# Antibody recognition of a phage ABA sandwich domain

The target was a phage ABA sandwich domain-containing protein from Pseudomonadota. Its site combined strands and loops with neighbouring helical residues, and the binder was an antibody Fv.

Target sequence: MDDRELLELAAKAAGIVVQWKEDGRSFQVVRGLPFTWNPLTDDGDALRLAAGLCLNVLSSEACVVVEDEKGVECIEYFYGPEDYTSGWRRAIVRAAAAIGRAM

Starting Fv: VH: QVQLVQSGAEVKKPGASVKVSCKASGYTFTDYHMHWVRQAPGQGLEWMGYIRPDDGGTGYHQNFKDRVTMTRDTSISTAYMELSRLRSDDTAVYYCARGLKPTLERPRLAIWGQGTTVTVSS VL: DIVMSQSPSSLSASVGDRVTITCKSSQSLYDFLLKKNLLAWYQQKPGKSPKLLIYWASTRESGVPDRFSGSGSGTDFTLTISSLQPEDFATYYCQQWYSRWTFGQGTKLEIK

Predicted complex (target, then binder):
Amino acid sequence: MDDRELLELAAKAAGIVVQWKEDGRSFQVVRGLPFTWNPLTDDGDALRLAAGLCLNVLSSEACVVVEDEKGVECIEYFYGPEDYTSGWRRAIVRAAAAIGRAM
Amino acid sequence: QVQLVQSGAEVKKPGASVKVSCKASGYTFTDYHMHWVRQAPGQGLEWMGYIRPDDGGTGYHQNFKDRVTMTRDTSISTAYMELSRLRSDDTAVYYCARGLKPTLERPRLAIWGQGTTVTVSS
Amino acid sequence: DIVMSQSPSSLSASVGDRVTITCKSSQSLYDFLLKKNLLAWYQQKPGKSPKLLIYWASTRESGVPDRFSGSGSGTDFTLTISSLQPEDFATYYCQQWYSRWTFGQGTKLEIK
Repeated sequence: MDDRELLELAAKAAGIVVQWKEDGRSFQVVRGLPFTWNPLTDDGDALRLAAGLCLNVLSSEACVVVEDEKGVECIEYFYGPEDYTSGWRRAIVRAAAAIGRAM
Repeated sequence: QVQLVQSGAEVKKPGASVKVSCKASGYTFTDYHMHWVRQAPGQGLEWMGYIRPDDGGTGYHQNFKDRVTMTRDTSISTAYMELSRLRSDDTAVYYCARGLKPTLERPRLAIWGQGTTVTVSS
Repeated sequence: DIVMSQSPSSLSASVGDRVTITCKSSQSLYDFLLKKNLLAWYQQKPGKSPKLLIYWASTRESGVPDRFSGSGSGTDFTLTISSLQPEDFATYYCQQWYSRWTFGQGTKLEIK
């Protein structure tokens, strides 16, 4: 599954209509203005996505597990500390995408 | 049949760079991490780092961080490892190995390429 | 980095012998979320790629004969070969999957 598919499904779960520039950037339009929206690369977008879906995020030095109360569960493994934030974002987006796929 | 096929042996001089390729077949390339491990003659295994083929994210061991670059081309299911500023002690066999499938698999290195011998000599 | 120390560095044994190889890590490899020890064992024959035998300290990879077993937890791990076969003479490596993956220095198992 490529990033565009992940972002579209995650947006669906969050009630966001994601739009795409020709250069591949993803955004949403709020009151006629475009705002970049990409929880794979933006910490704030990822945190708001997780909070809005009430996801549980559980982490150790070796992995992060993101789950909801309906049985969605996604795991991202780390190689080391440099992977933590990108791994958290990926696990959150994958969990959100799984919710969106089920909708 | 899952398979990792690496590029052929290379002879390089100190200070040069080498780029080793690893072509994957028999599975969805973007579903699994790809790792690189080297082995100097008569020595043990040394983990160098990994790449996530789906987003291109990497993690490098500290011994290689300043000299290694791992990339991929998803259109041809191929991972690359480039090591720069080569020294004679970089002479080794370089392996690619398929890592975990983040959605379902357990972390392990079950599938390995055949190895690429890189010789660095003056 | 997590240091992986194997013992012994080499040993000689006969077909049919029971062999144990130990691996010690400089810190615990137990992960409380996974409830697993993040330790693997590999076999390597000269000129060949490593072959995965055991992962999560004690789980055999598919196709690996049941004479191979892994045990241990935390910092102390053991690979046991219950009855050596001629094809088991090789070098064996442990590897931690906890953080910034590292390998043990290897144990060479030779025919006596």

All structures and binding outcomes were computed, and none was checked by experiment. Numbering is sequential along each chain and follows no antibody scheme. Binder residues carry VH or VL, and unlabelled residues belong to the target.

Initially, CDR-L1 lay against the strand residues L58, S59, S60 and C63, while CDR-H3 met Y77. CDR-L3 reached E61 and the stretch from Y79 to E82, and CDR-H2 faced Y79, D83 and R90. Each candidate was compared with the baseline, the best design up to that point.

## CDR-L1 and the target strands

The predicted binding call for VH D31Y with VL L33M was a loss. VL L33 had rested against L58, S59, S60 and C63, whereas methionine reached V65 and left S60. A longer, unbranched chain may have fitted less well, although VH D31Y could have contributed despite making no steady contact. Neither substitution was kept.

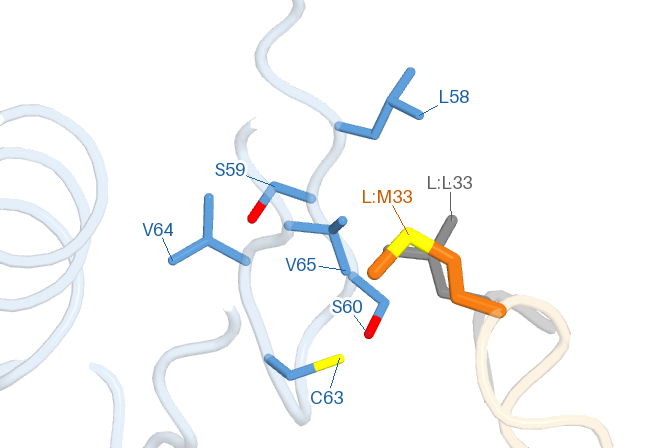
VL L33M near target L58, S60, C63 and V65, with the old side chain gray, the new one orange and target residues blue. Throughout, dashed lines are the polar contacts of just the one model drawn; the text counts only contacts that most of the models share.

The candidate with VH E105N, VL L33I and VL R100P seemed, as modelled, to bind about as strongly as the baseline, which stayed. Isoleucine preserved leucine's contacts and added V65. VH N105 settled against I75 and Y77, with a backbone hydrogen bond to the latter, which glutamate had only grazed. Proline, lacking an amide hydrogen and a charge, surrendered arginine's backbone bond with Y79, packing against P81 and salt bridge with E82. Gains and losses may have cancelled.

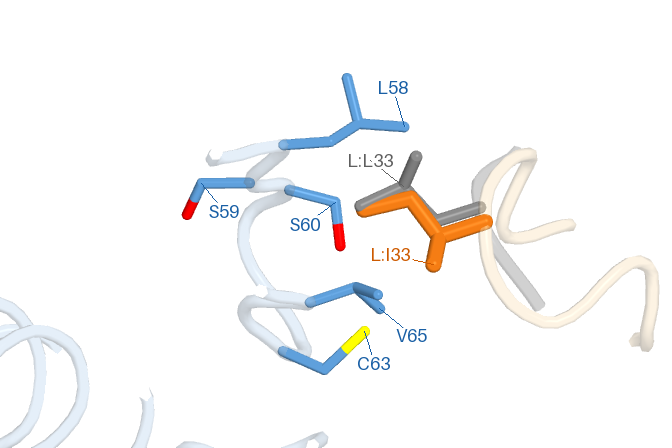
VL L33I beside target L58, S59, S60, C63 and V65.

Set against the baseline, VL L33Y with VL S99N was predicted to bind worse and was dropped. Tyrosine lost leucine's contact with C63, while asparagine, like serine, only skimmed the target. VL F32 also left S60, and VH D55 lost its salt bridge with R90. The ring was perhaps too bulky for a surface that accommodated branched aliphatic chains.

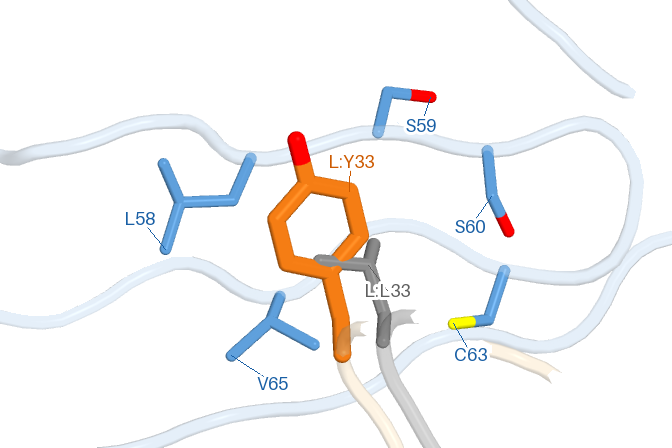
VL L33Y beside target L58, S59, S60 and C63.

## The charged patches around E82 and R90

Together, VH R52N, VH P107V and VL R100F likely made a looser binder, by prediction, and were discarded. Phenylalanine retained the backbone bond with Y79 and covered G80 and P81, but could not pair with E82. Asparagine removed a positive charge near R90, and valine maintained proline's contact with Y77. Since the E82 salt bridge had disappeared earlier without net cost, the contacts gave no clear explanation.

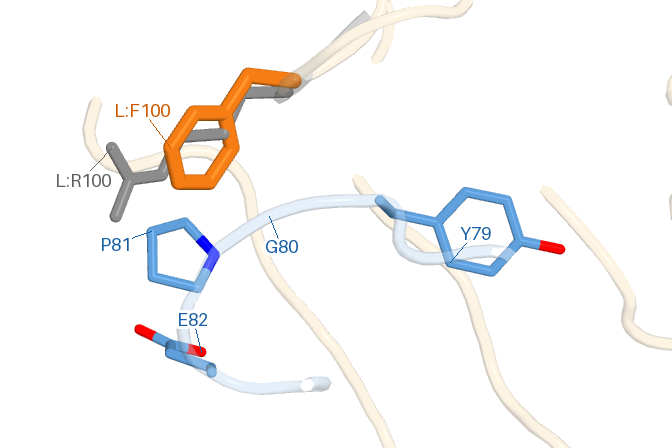
VL R100F with target Y79, G80, P81 and E82.

For VH D54Y with VH L100V, the computed binding call was no change, and the baseline stood. Tyrosine exchanged a salt bridge with R90 for packing against it, a common arrangement between aromatic rings and arginine. The shorter valine largely withdrew from Y77, while VH L104 met I75, possibly compensating.

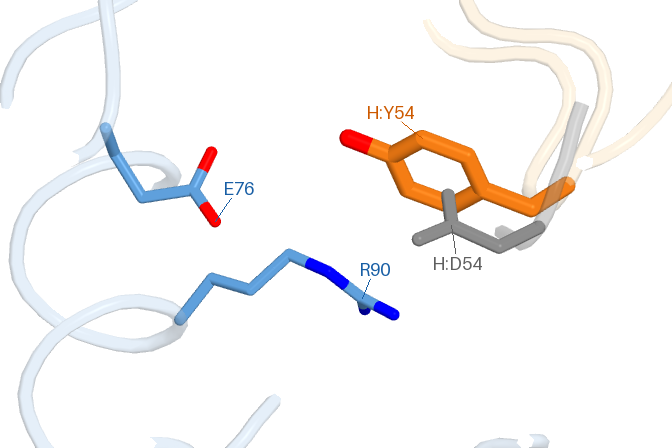
VH D54Y with target E76 and R90.

## The light-chain loops from S60 to E82

The VL L33I and VL L34W candidate appeared to match the baseline in predicted affinity and was not adopted. Isoleucine again reproduced leucine's contacts, and tryptophan added I75 to the C63 and Y77 surface already covered. CDR-H3 gained backbone hydrogen bonds to R94 and Y77, but VH P107 left Y77. The extra contacts brought no net benefit.

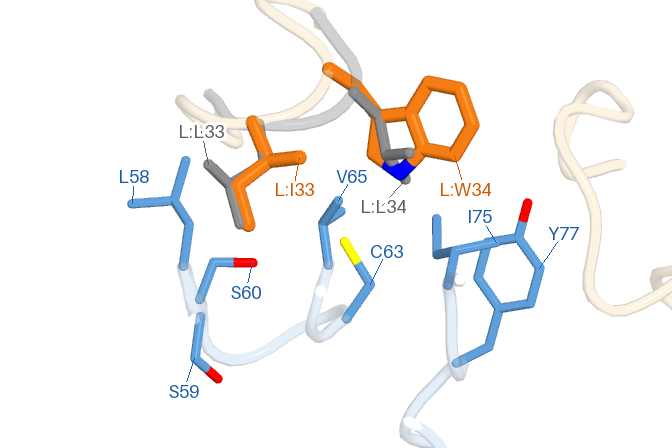
VL L33I and VL L34W near target L58, C63, I75 and Y77.

Compared with the baseline, VL D31G with VL L34V came out far worse in computed binding and was rejected. Glycine removed the hydrogen bond to S60 and may have made the loop more flexible. Valine, a carbon shorter than leucine, scarcely reached C63 and Y77. CDR-L1 thus lost polar and hydrophobic contacts together, and their costs could not be separated.

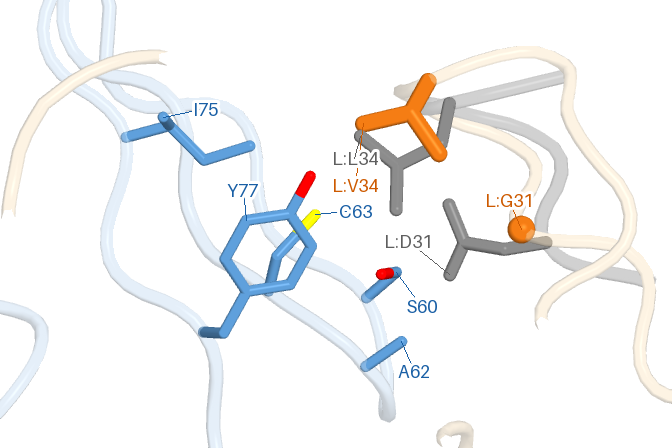
VL D31G and VL L34V near target S60, C63, I75 and Y77.

VH R108I, VL L38F and VL R100Y were expected to make a tighter binder, and all entered the baseline. VL L38 had hardly reached A62, whereas phenylalanine lay against both A62 and Y77. VL Y100 kept the backbone bond with Y79, spread along Y79 to E82, and replaced the E82 salt bridge with a hydrogen bond. Tyrosine plausibly suited this stretch by offering both a flat ring and a hydroxyl, though its contribution was not isolated. VH position 108 had no stable contact before or after.

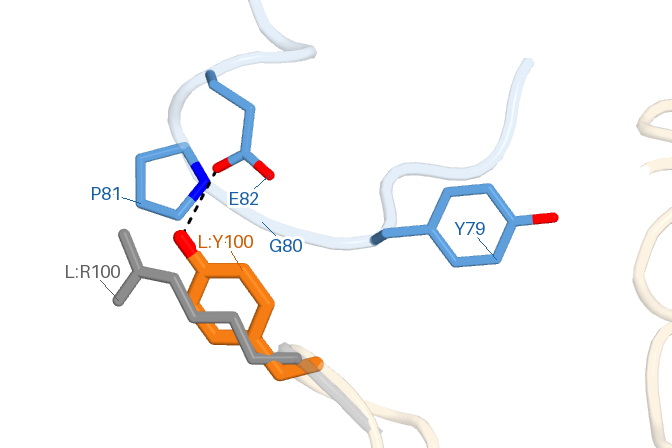
VL R100Y with target Y79, G80, P81 and E82.

The modelled binding call for VL Q27Y with VL F32Q was a gain, and both were carried forward. VL Q27 had only brushed E61, but tyrosine leaned against it and formed a hydrogen bond, again matching a phenol with a glutamate. VL Q32 gave up phenylalanine's contact with S60, and VL L33 gained V65. The S60 packing therefore appeared expendable in this combination.

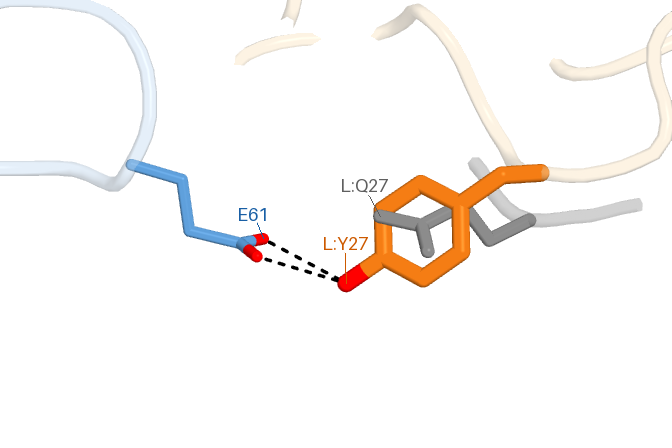
VL Q27Y beside target E61.

## The heavy-chain loops and their neighbours

The candidate carrying VH P102V, VH T103Q and VH E105F seemed, in prediction, to bind less strongly than the baseline and was set aside. Valine lost proline's packing against E76, while glutamine and phenylalanine remained at the margins of R94 and Y77. VH Y50 lost its hydrogen bond to D83, and VH D55 regained R90 but approached the like-charged D3. Removing proline may also have loosened CDR-H3.

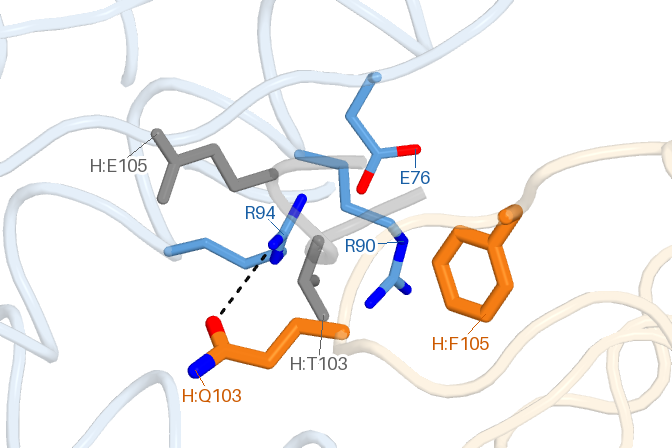
VH E105F and VH T103Q with target E76, R90 and R94, the old binder overlaid on the new pose.

Against the baseline, VH H33D with VL W56L ranked worse in predicted binding, and neither was retained. VH H33 had both touched and hydrogen-bonded to Y79, and VL W56 had rested against Y77. Neither replacement held a steady contact, suggesting that the smaller side chains could not reach these tyrosines as the rings had.

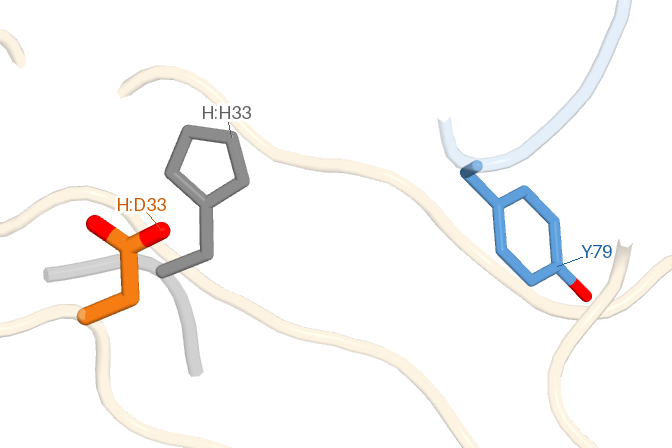
VH H33D beside target Y79.

VH D55S with VH T103S likely left modelled binding neither tighter nor looser, so the baseline remained. VH D55 had no steady partner in this baseline, VH T103 only grazed I75 and R94, and neither serine engaged the target. Elsewhere, a new salt bridge between VH R52 and E76 may have offset the departure of VL W56 from Y77.

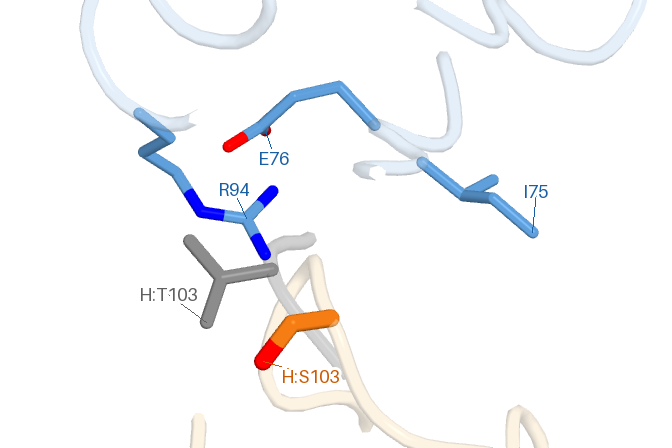
VH T103S with target I75, E76 and R94.

## Around Y79 and the E61 loop

The predicted call for VH Y50H with VL F38V was a large loss of binding, and the pair was discarded. Histidine stayed against Y79 but lacked tyrosine's hydrogen bond to D83. Valine abandoned A62 and Y77, and VL Y98 lost its hydrogen bond to E61. Removing the ring that spanned A62 and Y77 was a plausible cause, though it was not tested alone.

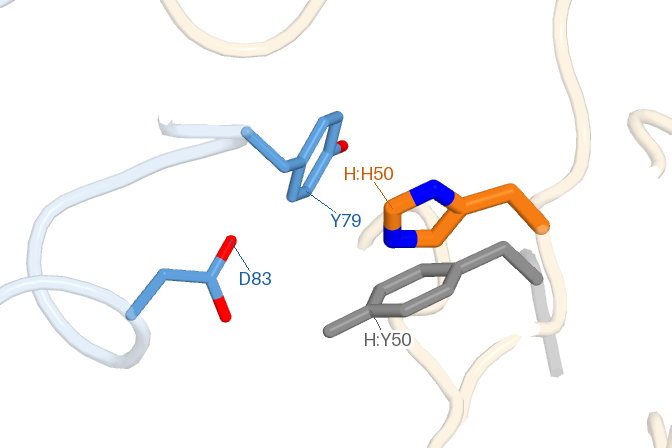
VH Y50H with target Y79 and D83.

The VH L100R and VL Y98E candidate appeared, as computed, to bind far less strongly than the baseline and was rejected. VL Y98 had covered E61 and A62 and hydrogen-bonded to E61. Glutamate instead placed a negative charge beside that carboxylate, probably repelling it. VH R100 lost leucine's backbone hydrogen bond to Y79, and the links from VH Y50 to D83 and VL W56 to Y77 also disappeared.

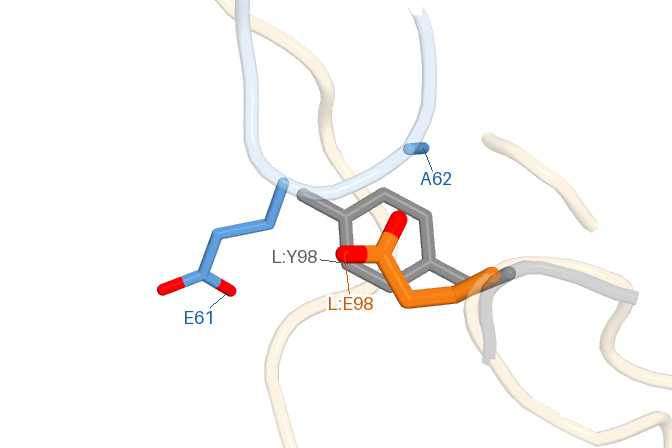
VL Y98E with target E61 and A62.

Relative to the baseline, VH R106S with VL W101I was predicted to bind better, and both were adopted. Their own contacts did not explain this: isoleucine lost tryptophan's packing against Y79, and serine merely brushed Y79 where arginine had brushed Y77. The smaller side chains may have let CDR-H3 settle closer, since VH L104 gained C63 and VH P107 gained Y77 and Y79. The improvement came although VH Y50 lost its bond to D83 and VL L34 left Y77.

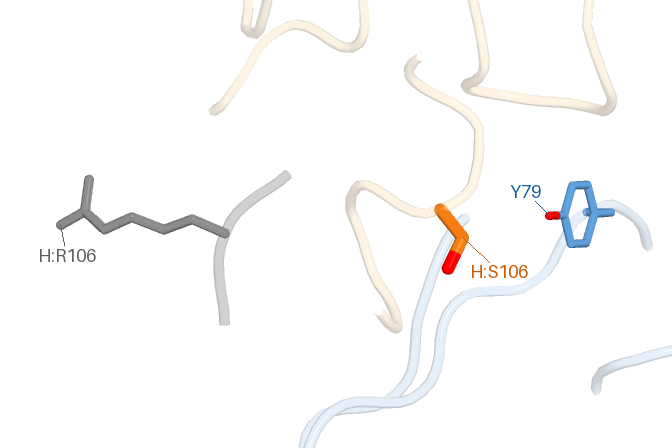
VH R106S near target Y79, the old binder overlaid on the new pose.

## The assembled interface

That candidate was the best overall, with a confidently modelled interface and predicted binding far better than the start. It carried VH R106S and VH R108I, together with VL Q27Y, VL F32Q, VL L38F, VL R100Y and VL W101I.

Final Fv: VH: QVQLVQSGAEVKKPGASVKVSCKASGYTFTDYHMHWVRQAPGQGLEWMGYIRPDDGGTGYHQNFKDRVTMTRDTSISTAYMELSRLRSDDTAVYYCARGLKPTLESPILAIWGQGTTVTVSS VL: DIVMSQSPSSLSASVGDRVTITCKSSYSLYDQLLKKNFLAWYQQKPGKSPKLLIYWASTRESGVPDRFSGSGSGTDFTLTISSLQPEDFATYYCQQWYSYITFGQGTKLEIK

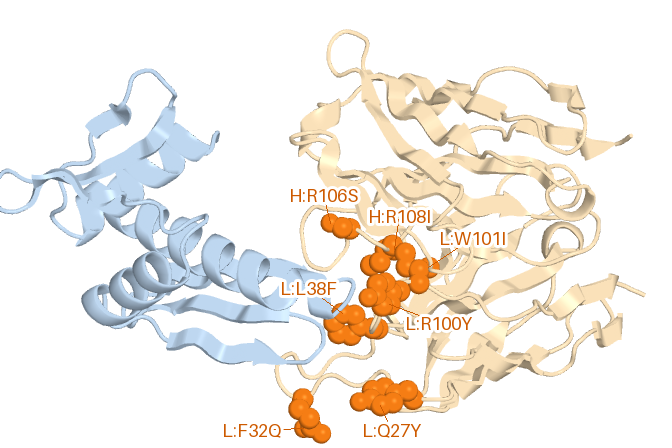
The whole final complex, with the target pale blue, the binder pale orange and side chains differing from the start as orange spheres.

The predictions favored a binder that surrounded the target's Y77 and Y79 with rings. VH H33, VH H35 and VH Y50 met Y79, the histidines adding hydrogen bonds. VL F38 and VL W97 met Y77, and VH P107 touched both. At the target's glutamates, the predictions favored tyrosine, with VL Y27 and VL Y98 at E61 and VL Y100 at E82. The strands suited a hydrogen-bonding VL D31, leucine or isoleucine at VL 33, leucine or tryptophan at VL 34, and a hydrophobic VH L104.

Because substitutions always came in groups, these preferences remained inferences. The predictions argued against methionine or tyrosine at VL 33, shortening VL D31 and VL L34, removing the rings at VH 33, VL 38 and VL 56, and placing an acidic side chain beside E61. They favored bulk selectively, with smaller residues at VH 106 and VL 101 accompanying closer CDR-H3 packing.